# Fitting an antibody to a PTS EIIB domain

An asparagine on one helix of the target, a PTS EIIB type-1 domain-containing protein, lies against an aromatic ring of the starting antibody and hydrogen-bonds to its backbone. This Fv antibody has a heavy chain (HC) and a light chain (LC), each numbered sequentially. All structures and outcomes here come from computation, with no binding measured.

Target: MLKALSRVFKMLTQVNPNLVQDVDTIINAIGGMENLVETGACATRLRLTLKDTSIVNQKALKAHGAHGVVIIDERHIQIIYGVKANTYSQEMEERRIKHI

Starting design: VH: EVQLQQSGAELVKPGASVKLSCKASGYTLPIPRFYWVKQRPGQGPEWIGEISTRSGLIKFNEKFKSKATLTVDKSSSTAYIQLSSLTSEDSAVYYCSSLVRDEENGDEEQYWGQGTTLTVSS VL: DVVMTQTPKFLLVSAGDRVTITCKASQSVILFVAWYQQKPGQSPKLLIYYNIFRATGVPDRFTGSGYGTDFTFTISAVQAEDLAVYFCQQNFRIPQTFGGGTKLEIK

Modelled complex:
Amino acid sequence: MLKALSRVFKMLTQVNPNLVQDVDTIINAIGGMENLVETGACATRLRLTLKDTSIVNQKALKAHGAHGVVIIDERHIQIIYGVKANTYSQEMEERRIKHI
Amino acid sequence: EVQLQQSGAELVKPGASVKLSCKASGYTLPIPRFYWVKQRPGQGPEWIGEISTRSGLIKFNEKFKSKATLTVDKSSSTAYIQLSSLTSEDSAVYYCSSLVRDEENGDEEQYWGQGTTLTVSS
Amino acid sequence: DVVMTQTPKFLLVSAGDRVTITCKASQSVILFVAWYQQKPGQSPKLLIYYNIFRATGVPDRFTGSGYGTDFTFTISAVQAEDLAVYFCQQNFRIPQTFGGGTKLEIK
């Protein structure tokens, strides 16, 4: 009984598994949480401030579904994800705050 | 082309410390990161950690936190690993490595040093 | 730590044979697997990264596939110069970890 109730509660409060895995992939491809300074998004792009953009795995991002990767300078990058960009940005920011 | 040149073989006594070097040279911009790997004969490589030349940020295998110290000299493009309190378990080949990605197409190119043999003999 | 269980440990094959090497991760690494070649007396050489991409200059007889925990590396027609030890590696979780290796010998 108690195990069954705990399982139902977890299902109701569970984060979207696809979102979690998507963000895990993005964070790894940008060099890990330690490399992430600031998150942001516009309508279709993640706009990230990193410690070092030279370590970004662009092929991993594109294979994951990014339509493009734009390296602005040594600290700024934009990743074109379309409508999911804001959702990704919010999840990434939540993790960044917990990581601090 | 980028080359990683490592310091020569070392024969040391147990309890000593040793500092190994890895110098990058070539026509490209400064190497952004150096990786260190330990490999004993007949075994797979074991990742020790990495150090960023830009930020000094270090990522470590916790197994090596008390054994190894990673440093980098930005002006000479040289990475160092210092190994302390040496035992026979530290006898291995130590490799440095670096990864460079092409900014236009994202292709990865990985460079490896030739390795430094460390022998800890009682 | 993620344990990479690599099989087989040893292969003796003829030139032109198809070689298949597998790695199983103890937990999901999604697609973050690389494959390395190490010839006798040499440092490791990256062949495959992010599961499917060949490094610069790597012939297309070398391929990778898999997802999550189960990964496969294939040499479609082995050449004499392919004599080496091959390692899988995950780079999704710290510490990065390698498989135990597969020694490939050619008759």
């Amino acid at each position: 009984m108690l195990k069954a109730l705990s399982r139902v509660f977890k299902m109701l409060t569970q984060v979207n598994p696809n979102l979690v895995q998507d963000v895990d992939t993005i964070i790894n491809a940008i060099g890990g949480m330690e490399n992430l300074v600031e998150t942001g998004a516009c309508a279709t792009r993640l706009r990230l401030t990193l410690k070092d953009t030279s370590i970004v795995n662009q092929k991993a991002l594109k294979a994951h579904g990014a339509h493009g990767v734009v390296i602005i300078d040594e600290r700024h990058i934009q990743i074109i994800y379309g409508v999911k960009a804001n959702t990704y940005s919010q999840e990434m920011e939540e993790r960044r705050i917990k990581h601090i | 082309e980028v080359q990683l040149q490592q310091s020569g073989a070392e024969l040391v006594k147990p309890g000593a410390s040793v500092k190994l070097s890895c110098k990058a040279s070539g026509y490209t911009l400064p190497i952004p990161r150096f990786y260190w790997v330990k490999q004993r004969p007949g075994q797979g490589p074991e990742w020790i950690g990495e150090i960023s030349t830009r930020s000094g940020l270090i990522k470590f295998n916790e197994k090596f936190k008390s054994k190894a110290t990673l440093t980098v000299d930005k002006s000479s493009s040289t990475a160092y690993i210092q190994l302390s309190s040496l035992t026979s378990e530290d006898s291995a080949v130590y490799y440095c490595s670096s990864l460079v990605r092409d900014e236009e197409n994202g292709d990865e190119e990985q460079y490896w040093g030739q390795g430094t043999t460390l022998t800890v003999s009682s | 730590d993620v344990v990479m269980t690599q099989t087989p440990k040893f292969l003796l094959v003829s030139a032109g044979d198809r070689v298949t090497i597998t790695c199983k991760a103890s937990q999901s690494v999604i697609l973050f697997v690389a494959w390395y070649q190490q010839k006798p007396g040499q440092s490791p050489k990256l062949l495959i990264y992010y599961n499917i991409f060949r490094a610069t200059g790597v012939p297309d007889r070398f391929t990778g596939s898999g997802y999550g925990t189960d990964f496969t590396f294939t040499i479609s027609a082995v050449q004499a110069e392919d004599l080496a030890v091959y390692f899988c590696q995950q780079n999704f979780r710290i510490p990065q970890t390698f498989g135990g290796g597969t020694k490939l010998e050619i008759k």

The LC covers that asparagine, Asn28, and the helical surface around target Ala60. The HC mainly meets the target's Asp52 loop. Each step is compared with the working design, the best so far.

## Step 1: HC P30T

What happens when threonine replaces this CDR-H1 proline?

Prediction: The two designs tie in silico. Neither residue keeps a contact with the target. Elsewhere, LC Phe53 loses its packing on target Ala63, at no evident cost. Proline stays.

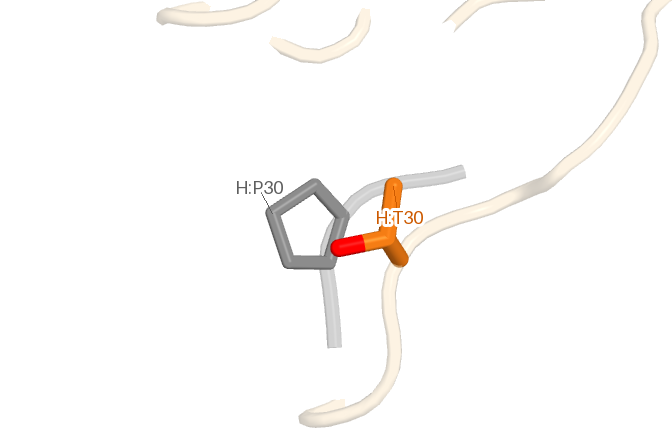
HC P30T, with the old side chain gray and the new one orange; target residues, blue in these close-ups, are too distant to appear. Only one of the repeated predictions is pictured each time, with dashes for its possible hydrogen bonds; a bond that most other predictions lack is treated as absent in the text.

## Step 2: LC N91Q

What does lengthening this CDR-L3 amide by one methylene do?

Prediction: Predicted affinity is higher, and Gln91 enters the working design. Both residues hydrogen-bond to target Asn28 through their backbone, so the contacts do not explain the gain.

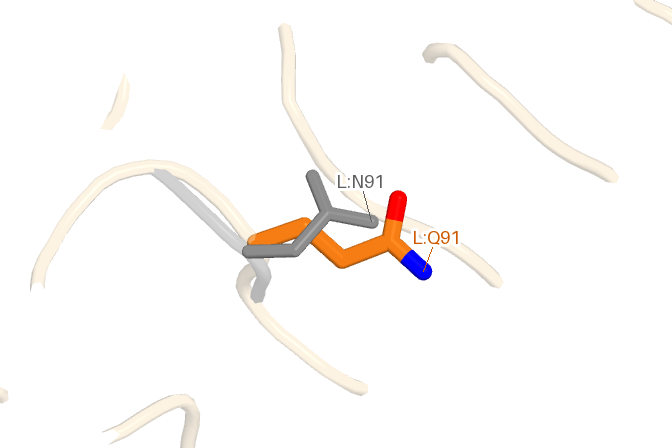
LC N91Q, with no target residue near enough to draw.

## Step 3: LC F32W

How does tryptophan compare with phenylalanine in CDR-L1?

Prediction: Tryptophan outperforms in silico and is kept. Phenylalanine rests on target Thr25 and Asn28, while the larger indole also reaches Ala29 and Ala60. Alanines leave room for a broad ring, and covering them probably outweighs the loss of the backbone hydrogen bond from LC Phe92 to target Asn28.

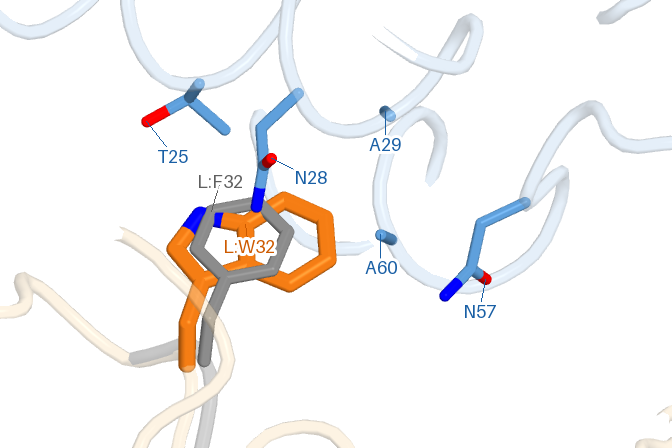
LC F32W with target Thr25, Asn28, Ala29, Asn57 and Ala60.

## Step 4: HC P32D, HC E103D and LC Q91G

What follows from changing CDR-H1, CDR-H3 and CDR-L3 together?

Prediction: The variant is far inferior by the score and is dropped. Beforehand, HC Pro32 grazes target Asp52, Ser54 and Ile55, while the backbones of HC Glu103 and LC Gln91 bond to target Gln58 and Asn28, respectively. Afterward, the antibody cannot be placed reliably. A new acid near target Asp52 or a glycine loosening CDR-L3 could contribute, but no mutation is isolated.

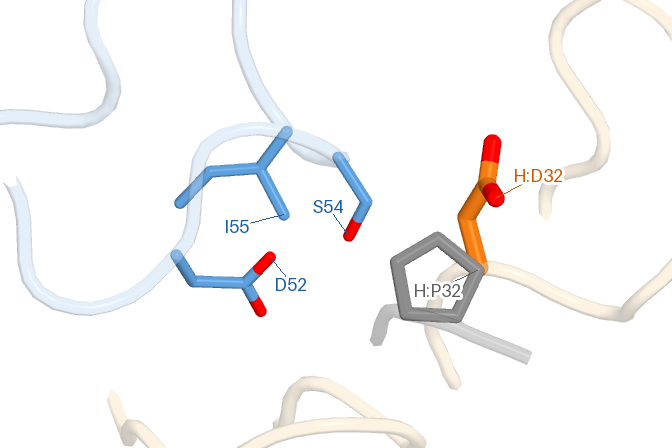
HC P32D with target Asp52, Ser54 and Ile55.

## Step 5: HC I31K

How does the design fare with lysine for this CDR-H1 isoleucine?

Prediction: Predicted affinity is lower, so isoleucine stays. Neither side chain engages the target steadily. New packing appears elsewhere, including HC Ser55 on target Asp52 and LC Trp32 on target Asn57, which leaves the decline unexplained.

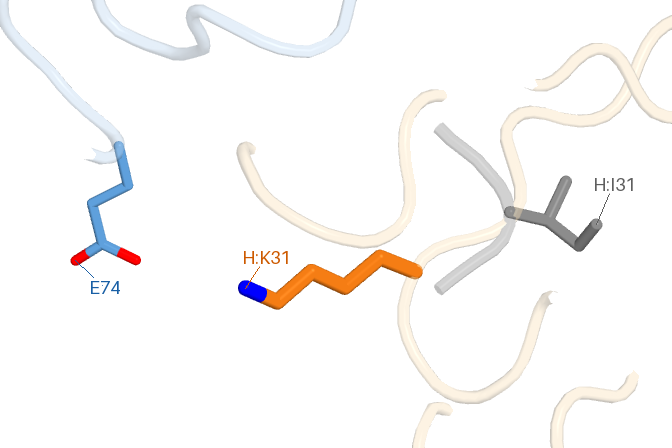
HC I31K with target Glu74.

## Step 6: HC R101E

What is the effect of reversing this charge in CDR-H3?

Prediction: Glutamate underperforms badly in silico and is rejected. Arginine hydrogen-bonds to the backbone of target Ile55 and lies against Val56 and Asn57; the variant has no dependable binding geometry. A carboxylate cannot donate hydrogen bonds to backbone carbonyls, which may explain the mismatch.

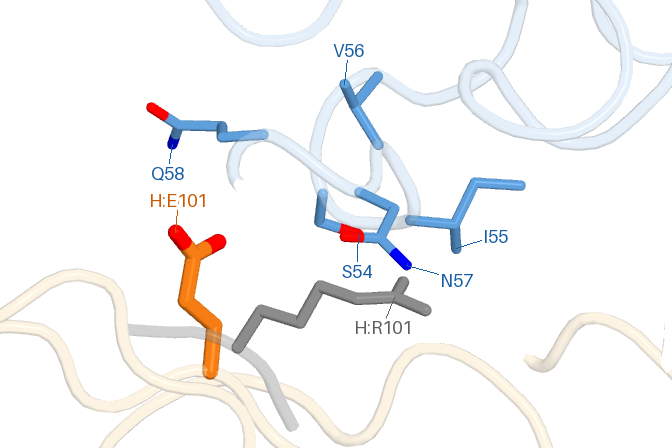
HC R101E, overlaid on the earlier design's pose, with target Ser54 through Gln58.

## Step 7: HC N105T

What changes with a hydroxyl in place of this CDR-H3 amide?

Prediction: Predicted affinity is essentially unchanged. Asparagine and threonine both only brush target Lys59, suggesting a peripheral position. Asparagine stays.

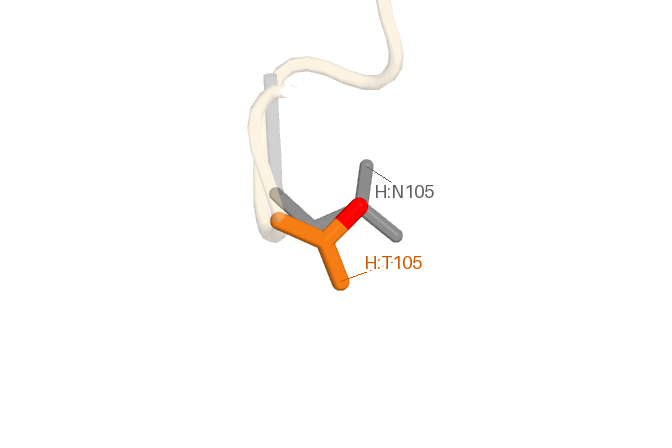
HC N105T, with no target residue in drawing range.

## Step 8: HC D102N

What does removing this CDR-H3 negative charge do?

Prediction: The variant is level with the working design by the score and is not adopted. Acid and amide alike make only glancing contact with target Gln58, so the charge seems to matter little.

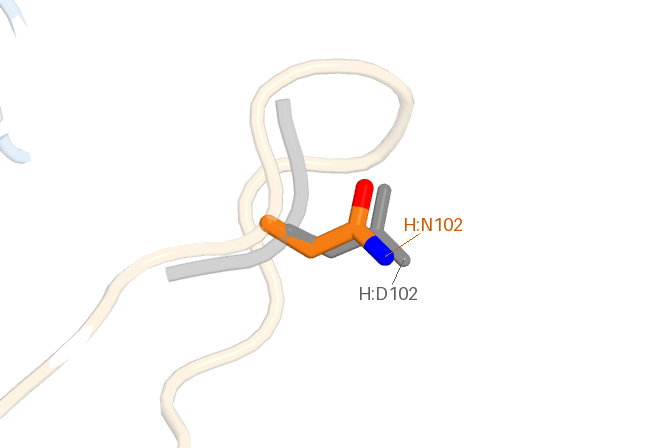
HC D102N, with no target residue close enough to show.

## Step 9: LC Q96Y

How does an aromatic ring compare with this CDR-L3 glutamine?

Prediction: Tyrosine is superior by the score and joins the working design. Glutamine has no lasting target contact, whereas tyrosine just reaches target Asn28. The ring may fill space beside that residue or support its own loop, though so light a contact is only a partial explanation.

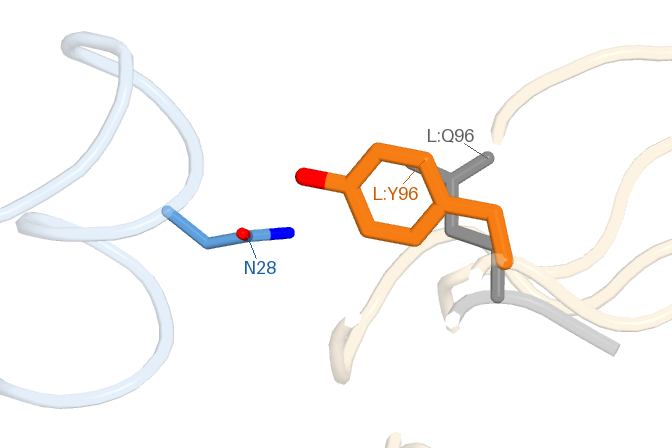
LC Q96Y with target Asn28.

## Step 10: HC D107W

What results from exchanging this CDR-H3 acid for tryptophan?

Prediction: Predicted affinity is lower, and aspartate stays. Aspartate forms a salt bridge with target Lys59. Tryptophan instead hydrogen-bonds to the backbone of target Ile55 and Val56 and leans on Val56 and Asn57. HC Ser55 and Leu57 also gain contacts, yet these additions apparently cannot repay the lost charge pair.

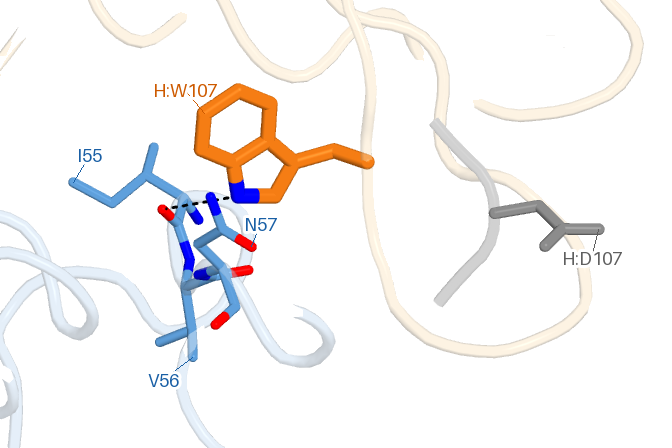
HC D107W, with the old binder overlaid on the new pose, beside target Ile55, Val56 and Asn57.

## Step 11: HC I31K

How does this lysine fare now that LC Tyr96 is present?

Prediction: It performs about the same in silico and is not kept. Position 31 again has no stable target contact. HC Ser55 gains a hydrogen bond to target Asp52, HC Arg54 loses one to the target Glu74 backbone, and HC Leu57 shifts from target Glu34 to Asn35. Lysine helps in neither background.

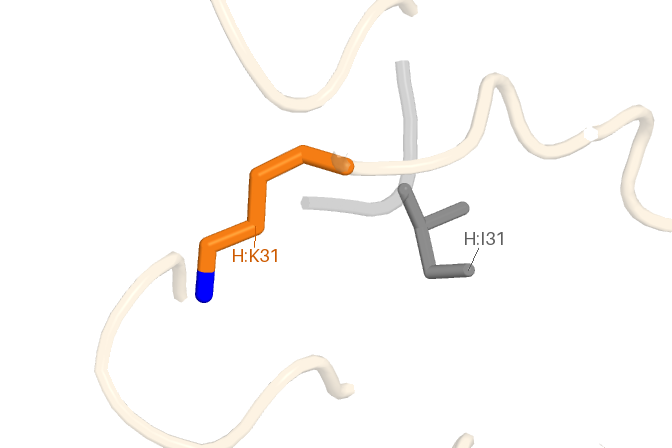
HC I31K, with no target residue near enough to appear.

## Step 12: LC W32H

What happens with histidine at this CDR-L1 position?

Prediction: Predicted affinity is far lower, so tryptophan remains. The indole spans target Thr25, Asn28, Ala29 and Ala60, but histidine yields no trustworthy placement of the antibody. With phenylalanine falling between them, this patch appears to favor a large, mostly nonpolar ring over a small polar one.

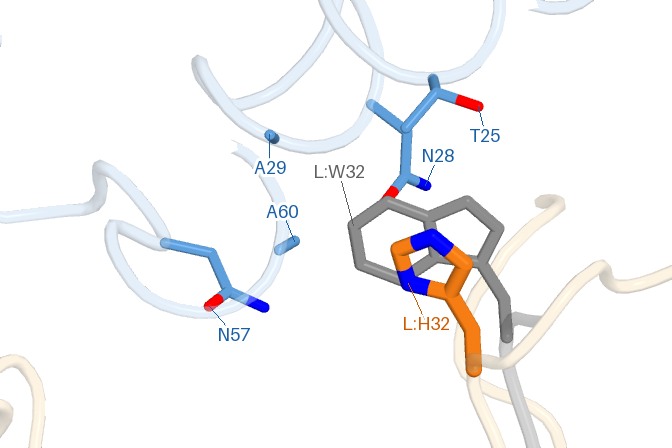
LC W32H with target Thr25, Asn28, Ala29, Asn57 and Ala60.

## Step 13: HC N105D

What does an acid do in place of this CDR-H3 asparagine?

Prediction: The score does not separate the designs, and asparagine stays. It skims target Lys59 and Lys62, while aspartate skims only Lys59 and forms no salt bridge. Elsewhere, HC Arg101 gains packing on target Val56. A nearby opposite charge seems insufficient without a close pairing.

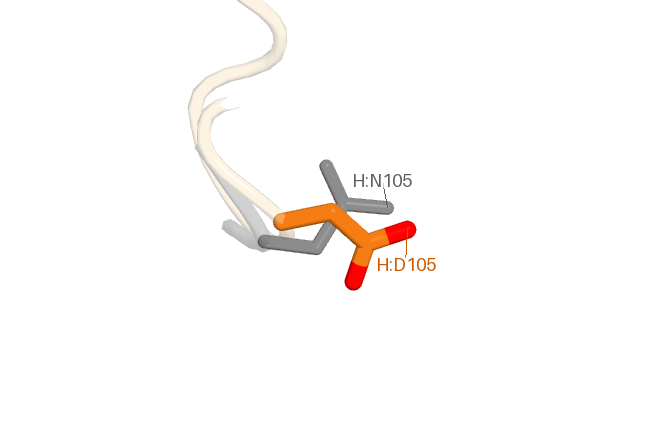
HC N105D, with no target residue close enough to draw.

## Step 14: HC P32T, HC R54N and LC Y50H

What comes of altering CDR-H1, CDR-H2 and CDR-L2 at once?

Prediction: The combination underperforms by a wide margin in silico and is discarded. HC Arg54 makes a salt bridge with target Asp52 and a hydrogen bond to the Glu74 backbone; the shorter, neutral asparagine loses both. LC Tyr50 covers target Ala60 and Ala63, but histidine reaches only Ala60. HC Thr32, like proline, scarcely meets the target loop.

HC Arg33 and Ser55 gain hydrogen bonds, while HC Leu57 leaves target Glu34. The lost salt bridge and reduced alanine coverage are plausible causes, but their effects cannot be separated.

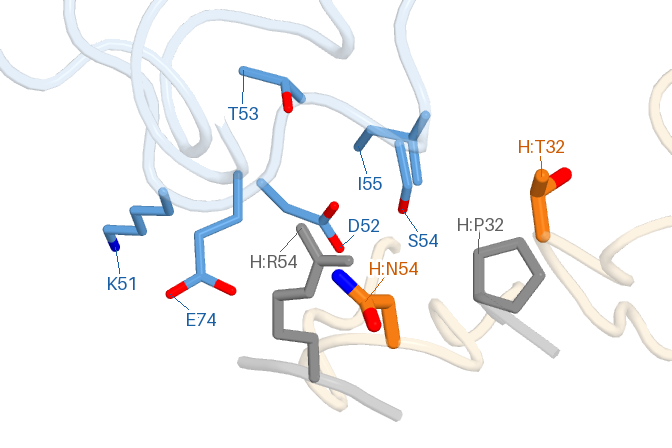
HC R54N and P32T with target Lys51 through Ile55 and Glu74.

## Step 15: HC D102Y

How does a bulky ring fare at this CDR-H3 position?

Prediction: Predicted affinity holds steady, and aspartate stays. Tyrosine, like aspartate, merely grazes target Gln58, although neighboring HC Glu103 now rests on target Ile71. Acid, amide and ring all seem tolerated here.

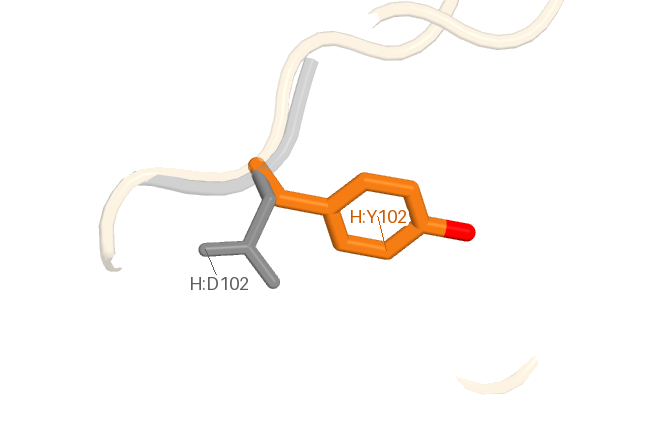
HC D102Y, with no target residue within drawing distance.

## Step 16: HC Q110E

What is the effect of turning this CDR-H3 amide into an acid?

Prediction: Glutamate is inferior by the score, so glutamine stays. Neither holds a target contact, and HC Arg33 and Arg101 actually gain hydrogen bonds to the target backbone. The contacts offer no explanation, though extra charge might disturb an already acidic CDR-H3.

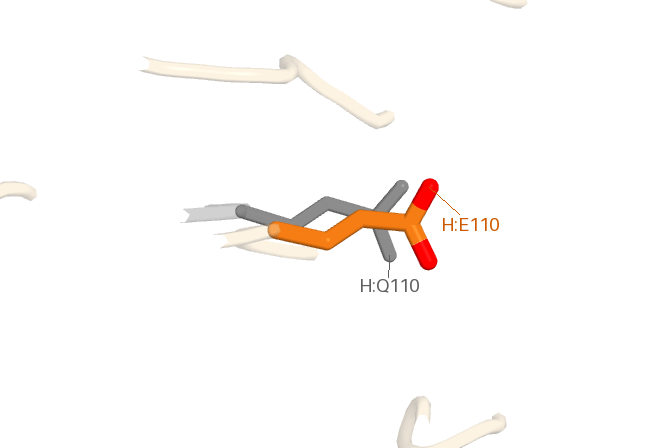
HC Q110E, with no target residue near enough to show.

## Step 17: HC S52A, HC R101Q and LC I30L

What follows from these mutations in CDR-H2, CDR-H3 and CDR-L1?

Prediction: Together they outperform the working design in silico, and all are kept. HC Ala52 gives up serine's hydrogen bond to target Asp52, but HC Ser55 now bonds to that aspartate through both side chain and backbone. HC Gln101 trades arginine's bond to the target Ile55 backbone for bonds to the Val56 and Gln58 backbone, still resting on Asn57. HC Arg33 picks up the Ile55 backbone. LC Leu30 lies on target Gln21, as isoleucine does.

No mutation can be credited alone. Still, position 101 evidently needs no positive charge in this setting, perhaps because glutamine, like arginine and unlike glutamate, can donate hydrogen bonds.

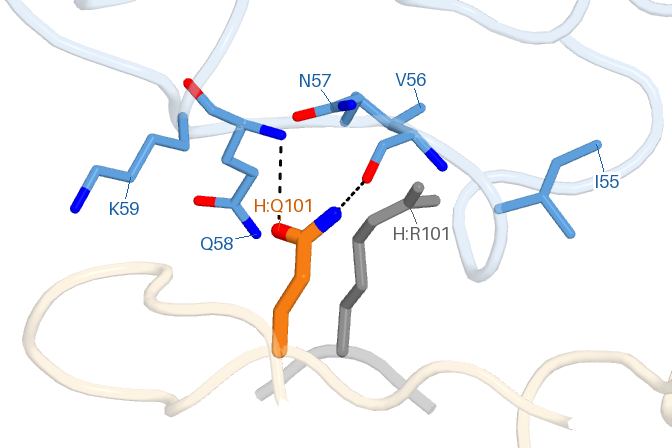
HC R101Q with target Ile55 through Lys59.

## The resulting design

The best design carries HC S52A and R101Q with LC I30L, F32W, N91Q and Q96Y. Its predicted affinity is far higher than that of the start, and its interface is modelled with confidence.

Final design: VH: EVQLQQSGAELVKPGASVKLSCKASGYTLPIPRFYWVKQRPGQGPEWIGEIATRSGLIKFNEKFKSKATLTVDKSSSTAYIQLSSLTSEDSAVYYCSSLVQDEENGDEEQYWGQGTTLTVSS VL: DVVMTQTPKFLLVSAGDRVTITCKASQSVLLWVAWYQQKPGQSPKLLIYYNIFRATGVPDRFTGSGYGTDFTFTISAVQAEDLAVYFCQQQFRIPYTFGGGTKLEIK

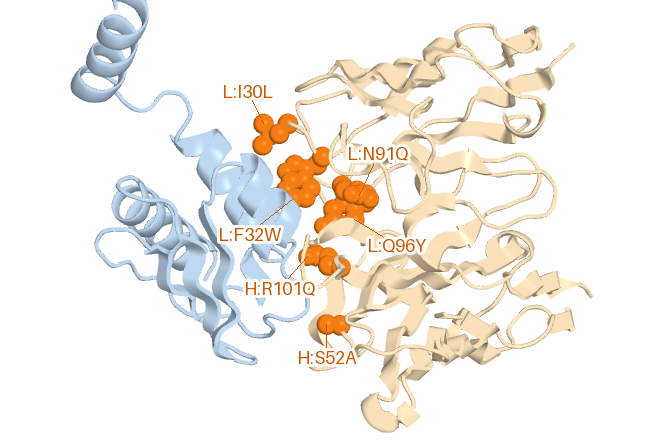
The whole final complex, with the target pale blue, the binder pale orange and side chains that differ from the start as orange spheres.

## What this target wants

On the target's helices, the predictions favor broad aromatic surfaces: LC Trp32 over Asn28, Ala29 and Ala60, LC Tyr50 and Phe53 around Ala63, and LC Phe92 on Asp24 and Asn28. Glutamine at LC 91 and tyrosine at LC 96 are also preferred, for less clear reasons.

Along the target's loop, they favor hydrogen-bond donors, with HC Arg33 and Gln101 meeting the backbone and HC Ser55 meeting Asp52. Close charge pairs complete the modelled interface, joining HC Arg54 to target Asp52 and HC Asp107 to target Lys59.

The predictions argue against histidine at LC 32, glutamate at HC 101 or 110, and trading the HC Asp107 salt bridge for bulk. The mutations tried at HC 30, 31, 102 and 105, which have little or no target contact, bring no predicted gain.